Target, the phosphocarrier protein HPr from Chloroflexota: MEERVVRIRHPLGLHARPAADFYRKTREFRSRITVRNISRRFSVELPVSPLNLLQLGAAQGHQVLIRAEGEDEREAVTALARLLDQLAAEE

Starting antibody Fv, numbered sequentially along each chain: VH: QVQLVQSGAEVKKPGASVKVSCKASGYTSMGDFIHWVRQAPGQGLEWMGRILPAVGSAKYAPRLQDRVTMTRDTSTSTVYMELSSLRSEDTAVYYCARLDDSFEIDYWGQGTTVTVSS VL: DVVMTQSPLSLPVTLGQPASISCKSSQSVSIFWGNSHVHWFQQRPGQSPRRLIYKASNRDSGVPDRFSGSGSGTDFTLKISRVEAEDVGVYYCMQDDQSPYTFGQGTRLEIK

Computed backbone of the complex, before any changes:
Amino acid sequence: MEERVVRIRHPLGLHARPAADFYRKTREFRSRITVRNISRRFSVELPVSPLNLLQLGAAQGHQVLIRAEGEDEREAVTALARLLDQLAAEE
Amino acid sequence: QVQLVQSGAEVKKPGASVKVSCKASGYTSMGDFIHWVRQAPGQGLEWMGRILPAVGSAKYAPRLQDRVTMTRDTSTSTVYMELSSLRSEDTAVYYCARLDDSFEIDYWGQGTTVTVSS
Amino acid sequence: DVVMTQSPLSLPVTLGQPASISCKSSQSVSIFWGNSHVHWFQQRPGQSPRRLIYKASNRDSGVPDRFSGSGSGTDFTLKISRVEAEDVGVYYCMQDDQSPYTFGQGTRLEIK
Repeated sequence: MEERVVRIRHPLGLHARPAADFYRKTREFRSRITVRNISRRFSVELPVSPLNLLQLGAAQGHQVLIRAEGEDEREAVTALARLLDQLAAEE
Repeated sequence: QVQLVQSGAEVKKPGASVKVSCKASGYTSMGDFIHWVRQAPGQGLEWMGRILPAVGSAKYAPRLQDRVTMTRDTSTSTVYMELSSLRSEDTAVYYCARLDDSFEIDYWGQGTTVTVSS
Repeated sequence: DVVMTQSPLSLPVTLGQPASISCKSSQSVSIFWGNSHVHWFQQRPGQSPRRLIYKASNRDSGVPDRFSGSGSGTDFTLKISRVEAEDVGVYYCMQDDQSPYTFGQGTRLEIK
């Protein structure tokens, strides 16, 4: 199991567009991927889906924990963390 | 600029404990692993473990796991390595380092000399 | 534990000549998505280590292009195409494929 934390920098948070891009990227990996908004006190880990990503309530400045378990777990968390950073910079 | 600044040198007796701090400055992410690596005098490098400061989860070298504890303080951007039941063979320079291979650069602390003598 | 065995342990080199350091792992280091989890570090006298090469063949930022890494499986190599005086120090390979992460015993490079 591998893990990475990413701080959401986009002013609108992890909204529909970056959530959809994140979900699409997860489909490139074989690992089972979960996400959690660790800035919310009672948050839980959720499997990645378009609905679950929006339900994270990840606002600007929130930290999202990405966990992956599988053959490509290390590559998955690295790529997904980079994606969230790049999307914030591009918008 | 990013720096990892460690606490000062320590002299300890066998059976004591030591706690070394590593503070990040110019560094805004607590989502990168911090590794601890030690080097006995005239010897090579030994990986002791790593901590993910944002979560506090740690992984230790099995040979040390009964004696090492890694913790963090996110409010001060500081991680700690505590080694208990010290022996003379624990005499070494202790380094903290950010070694994330998703970036094209690493960062190392300046090292903390721990001397264990009777 | 994965044992990383370096050779040679002492490497005297004439200025301007090439140098080559071998690192062999006791177990195959996994390759996922084209990545070998072996890295090379340089430690100059009196200094903290510095990474030169990550994932077997990628140079870190600011590392001169005379340094190159290669290999996969159990066999990894660090090459310096033309040794300079500033290259004096000890070189370590490291694997982080399996816990515990392990370093080679080091190769001391000296100018003869």

Every structure and binding effect described here is computed rather than measured.

## Trial 1

The starting design is the first reference. Its heavy G31 (CDR-H1) grazes target V5, and heavy L52 (CDR-H2) grazes target E3. What do heavy G31R and L52K do together?

Result: The pair underperforms in silico and is dropped. No reliable pose emerges, so contacts cannot explain why added positive charge fails to help near a glutamate.

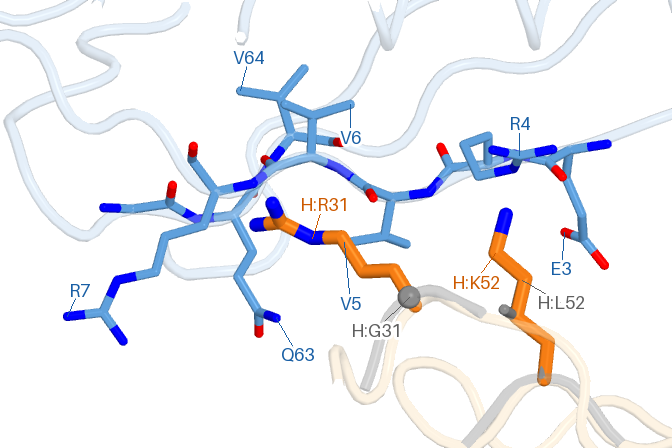
Heavy G31R and L52K overlaid on the reference pose near target E3 and V5, with old side chains gray, new ones orange and target residues blue. These views use one predicted model apiece and draw its polar contacts as dashes; the text follows the consensus of the predictions, so the two can differ.

## Trial 2

In CDR-H2, heavy R50 and L52 make slight contact with target E2 and E3, respectively. How does heavy R50K with L52G fare?

Result: Predicted affinity falls, and the reference stands. The binding geometry is uncertain, and neither mutation can be blamed alone.

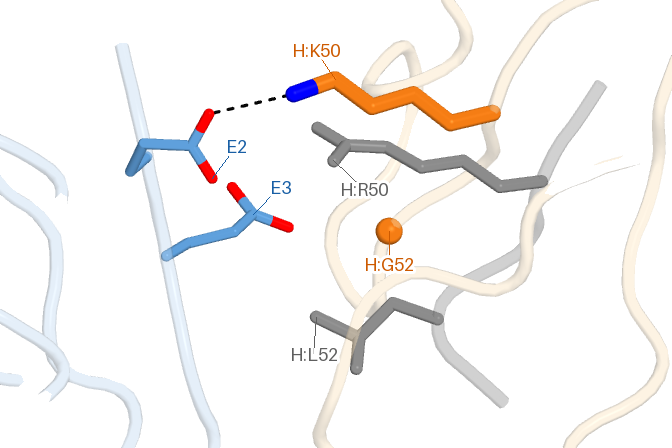
Heavy R50K and L52G beside target E2 and E3.

## Trial 3

Light H37, in CDR-L1, has no consistent contact with the target. What follows from light H37Y?

Result: The calculation disfavors it. The larger ring may be hard to accommodate, but without a dependable pose that is a guess.

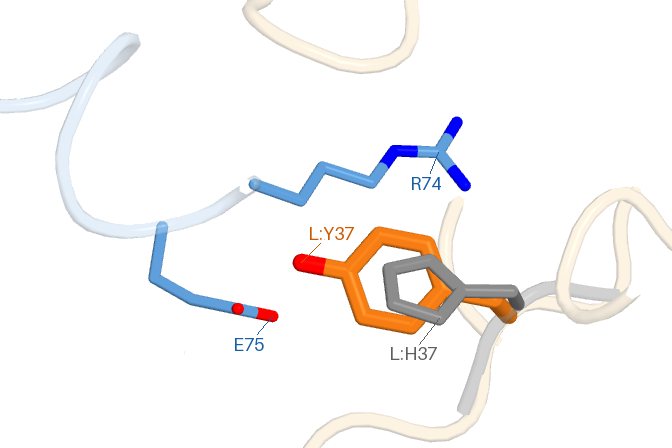
Light H37Y overlaid on the reference pose near target R74 and E75.

## Trial 4

Heavy F33, in CDR-H1, rests against target E3. What is the effect of heavy F33E?

Result: It is a predicted loss, with no well-defined complex. A plausible cause is repulsion between the new carboxylate and target E3.

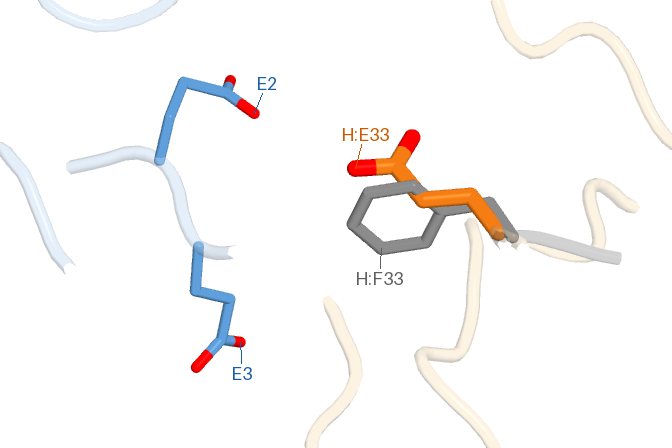
Heavy F33E beside target E2 and E3.

## Trial 5

Heavy L52 only brushes target E3. Does switching to its isomer, with L52I, matter?

Result: The mutation is predicted to diminish binding. The antibody cannot be placed with confidence, though branching nearer the backbone may suit this position poorly.

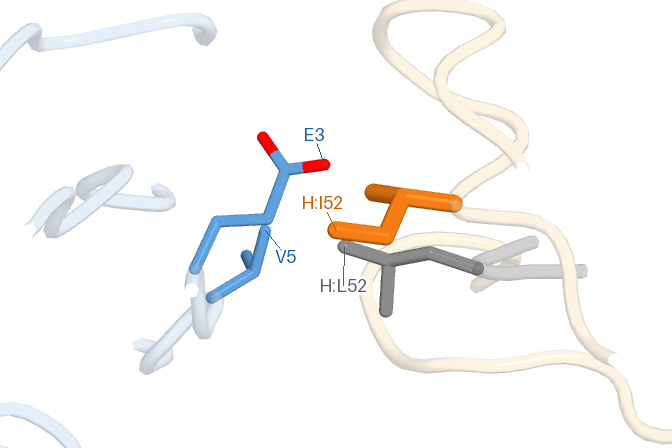
Heavy L52I with target E3 and V5.

## Trial 6

Heavy L52 lies just within reach of target E3, while heavy S102 (CDR-H3) has no regular partner. What happens with heavy L52K and S102Q?

Result: This variant underperforms in silico, leaving the start as the reference. There is no trustworthy pose to explain it, but every variant lacking heavy L52 has lost ground, suggesting that leucine's shape matters.

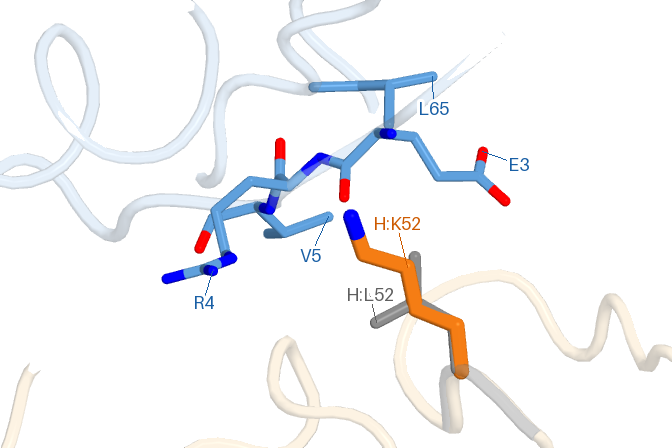
Heavy L52K overlaid on the reference pose near target E3, V5 and L65.

## Trial 7

The ring of heavy F33 lies against target E3. How does heavy F33H compare?

Result: Predicted affinity rises, and this variant becomes the reference. Heavy H33 lightly contacts target E2, E3 and R4, while heavy V55 now settles against target L65. A smaller, polar ring probably suits this charged strand better than either phenylalanine or a negative glutamate.

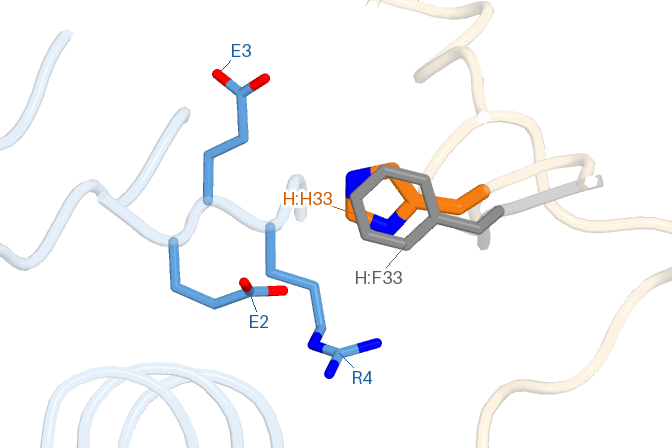
Heavy F33H beside target E2, E3 and R4.

## Trial 8

Light Y101, in CDR-L3, skims target E2 and R74. What does light Y101L do?

Result: The calculation disfavors the mutation, so tyrosine stays. Leucine keeps no stable contact, perhaps because it lacks the reach and hydroxyl needed to engage these charged residues.

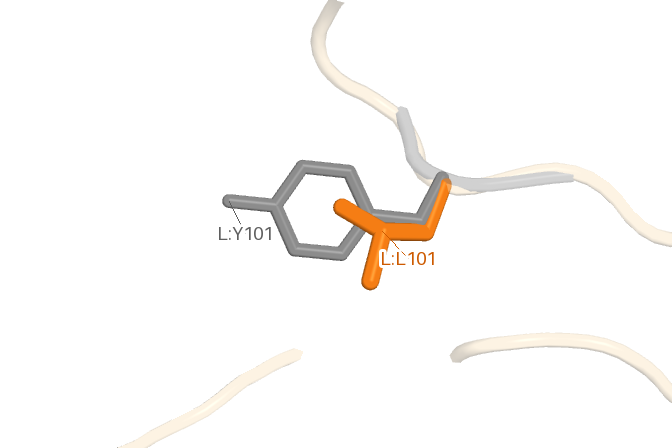
Light Y101L, with the reference binder overlaid on the new pose and no target residue close enough to draw.

## Trial 9

Heavy G31 has marginal contact with target V5, as does light F32 (CDR-L1) with target D72 and E75. What comes of heavy G31N plus light F32G?

Result: Together they give a predicted loss. Heavy N31 leans on target V5 and hydrogen-bonds to target Q63, but light G32 loses touch with the target. Removing the ring may cost more than the asparagine adds.

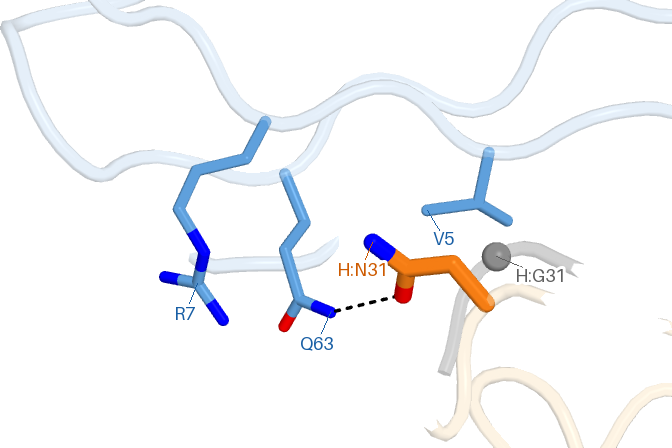
Heavy G31N with target V5, R7 and Q63.

## Trial 10

In the reference, heavy R50 forms a salt bridge with target E2 while lying near the like-charged target R74. Light F32 grazes target D72 and E75. How do heavy R50P and light F32Y perform?

Result: Predicted affinity falls. Light Y32 lies against target E71, D72 and E75, and heavy K59 hydrogen-bonds to the backbone of target M1, but heavy P50 makes no lasting contact. The missing salt bridge or proline's backbone constraint could be responsible, although the mutations are not separated.

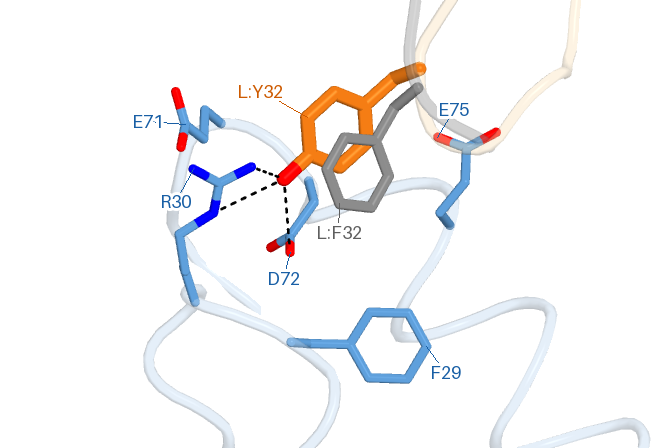
Light F32Y among target R30, E71, D72 and E75.

## Trial 11

Light F32 sits at the fringe of target D72 and E75. What does light F32G do alone?

Result: It underperforms in silico. Glycine holds no contact, although heavy K59 gains a salt bridge with target E2. The phenylalanine may supply useful surface or steady its loop, which could also account for trial 9.

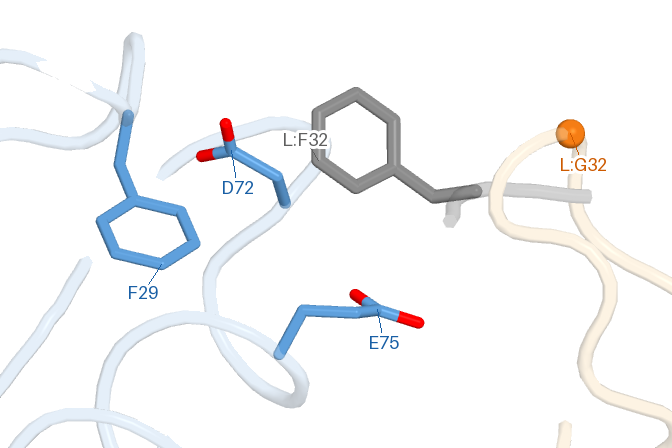
Light F32G near target F29, D72 and E75.

## Trial 12

Light Y101 makes only glancing contact with target E2 and R74. What is expected of light Y101S?

Result: The predicted loss is large, and no reliable pose remains. Taken with the leucine variant, this suggests that the aromatic side chain matters more than its slight contacts imply.

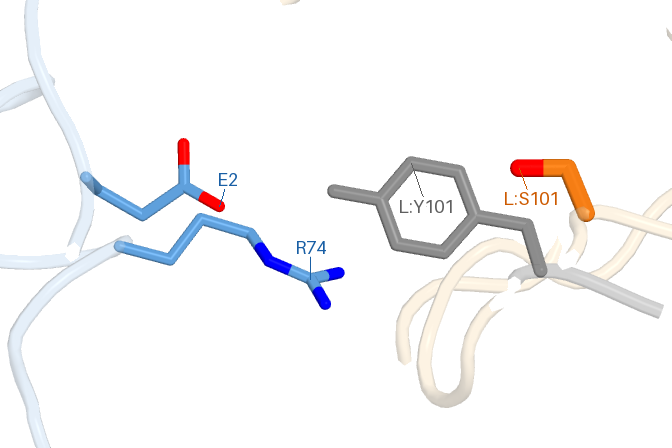
Light Y101S with target E2 and R74.

## Trial 13

With heavy H33 in place, heavy L52 nestles against target E3 and V5. How does heavy L52I fare in this setting?

Result: It is again disfavored by the calculation. Isoleucine retains target E3 but not V5, and heavy V55 leaves target L65. Heavy R50 shifts its salt bridge from target E2 to E3, and heavy H33 hydrogen-bonds to the backbone of target E3. The altered branching seems to sacrifice nonpolar packing that these polar contacts do not repay.

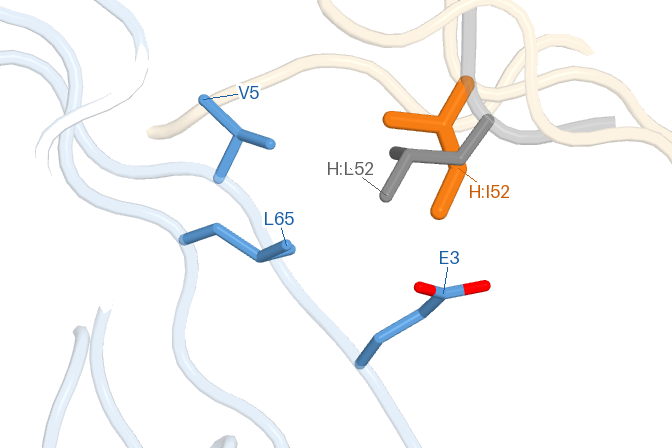
Heavy L52I beside target E3, V5 and L65.

## Trial 14

Heavy M30, in CDR-H1, just reaches target Q63. What does heavy M30N change?

Result: Predicted binding is about the same, and the mutation is not kept. Heavy N30 rests on target V6 and hydrogen-bonds to the backbone of target R7, while heavy G31 gains a backbone-to-backbone hydrogen bond with target V5. These bonds may merely offset the cost of shedding water.

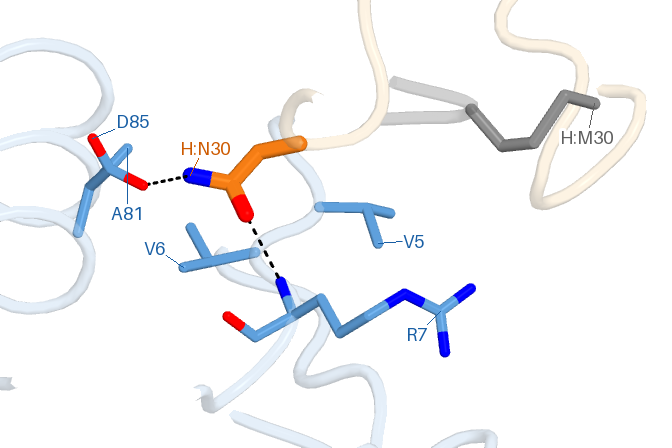
Heavy M30N near target V5, V6 and R7, with the reference binder overlaid on the new pose.

## Trial 15

Heavy M30 brushes target Q63, and light D97 (CDR-L3) has no persistent target contact. What happens with heavy M30D and light D97L?

Result: The pair outperforms the reference in silico, and both mutations carry forward. Heavy D30 hydrogen-bonds to target Q63, while light L97 stays unengaged. Light N35 gains a hydrogen bond to target E75, light W33 loses its packing there, and light H37 loses a hydrogen bond to target R74. The aspartate's bond or a repositioning of the light chain may help, but neither mutation can take sole credit.

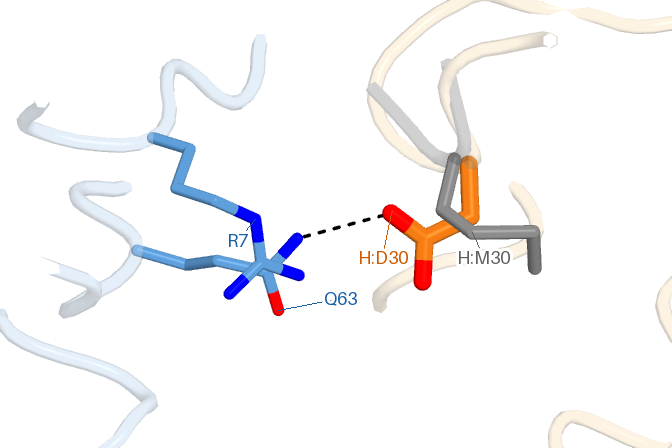
Heavy M30D with target R7 and Q63.

## Trial 16

Light W33, in CDR-L1, now has faint contact with target E28 and D72. What is the effect of light W33D?

Result: It is predicted to boost binding and joins the reference. Light D33 sits near the like-charged target E75, and light N35 trades its hydrogen bond to that glutamate for packing. These contacts do not explain the gain, though removing a bulky, poorly engaged ring might let the loop settle.

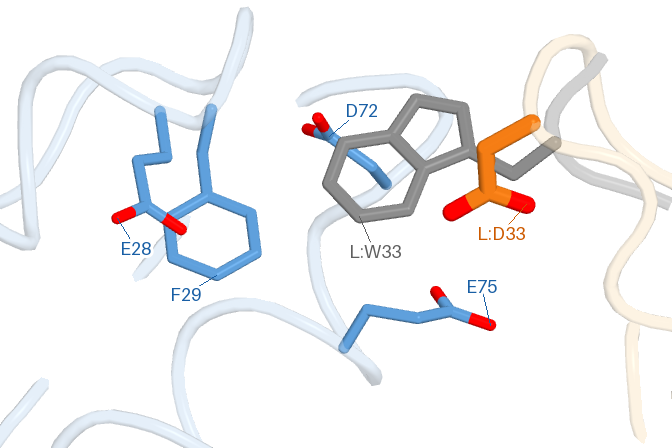
Light W33D near target E28, D72 and E75.

## Trial 17

Heavy G31 shares a backbone-to-backbone hydrogen bond with target V5, and heavy F103 (CDR-H3) grazes target R4. What do heavy G31R and F103Y do?

Result: Predicted affinity falls, and neither is kept. Heavy R31 presses on target V5 without the backbone bond, and heavy Y103 has no steady partner. Also lost are the hydrogen bond from heavy D30 to target Q63 and the salt bridge from heavy D32 to target R4. Arginine may displace CDR-H1, although the tyrosine could contribute.

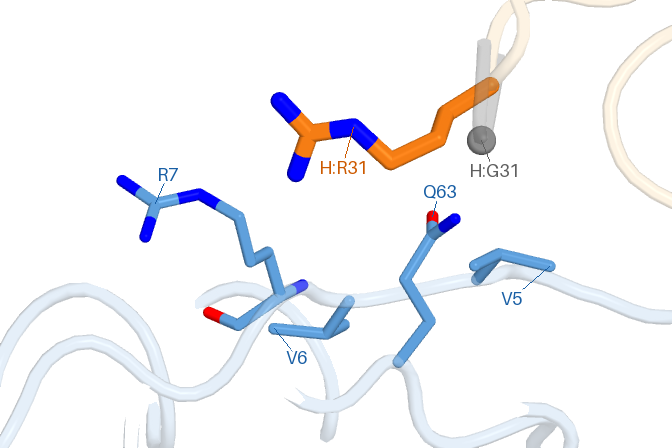
Heavy G31R beside target V5, R7 and Q63.

## What the predictions favor

The best design carries heavy M30D and F33H with light W33D and D97L, and it far outperforms the start in silico.

Its sequence: VH: QVQLVQSGAEVKKPGASVKVSCKASGYTSDGDHIHWVRQAPGQGLEWMGRILPAVGSAKYAPRLQDRVTMTRDTSTSTVYMELSSLRSEDTAVYYCARLDDSFEIDYWGQGTTVTVSS VL: DVVMTQSPLSLPVTLGQPASISCKSSQSVSIFDGNSHVHWFQQRPGQSPRRLIYKASNRDSGVPDRFSGSGSGTDFTLKISRVEAEDVGVYYCMQDLQSPYTFGQGTRLEIK

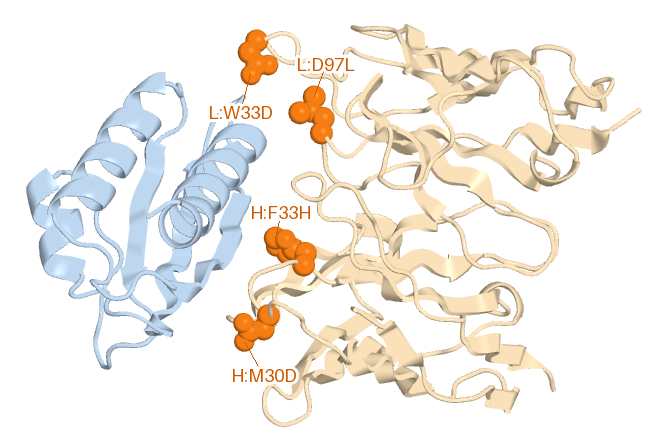
The whole final complex, with the target pale blue, the binder pale orange and side chains that differ from the start as orange spheres.

In the confidently modelled final complex, the heavy chain engages the target's N-terminal strand through complementary charges. Acidic heavy D32 and D100 form salt bridges with target R4, which also hydrogen-bonds to heavy S102. Basic heavy R50 pairs with target E2, and polar heavy S57 hydrogen-bonds to target E3. Nonpolar heavy L52 and A54 cover target E3 and V5, respectively. Heavy G31 bonds to the backbone of target V5, and heavy D30 to target Q63.

The light chain meets the target's E71–E75 loop and helix. Light D96 forms a salt bridge with target R74, and light Y101 hydrogen-bonds to it. Light H37 rests on that arginine and hydrogen-bonds to target E75, against which light N35 lies. Hydrophobic light I31 and F32 cover target E71 and D72.

The predictions favor keeping these partners, along with a small polar ring at heavy 33, leucine at heavy 52, aromatics at light 32 and 101, and aspartate over tryptophan at light 33. They disfavor glutamate at heavy 33, isoleucine at heavy 52 and tyrosine at light 37. Replacing heavy G31 or R50 also looks unfavorable, though that evidence comes only from paired mutations.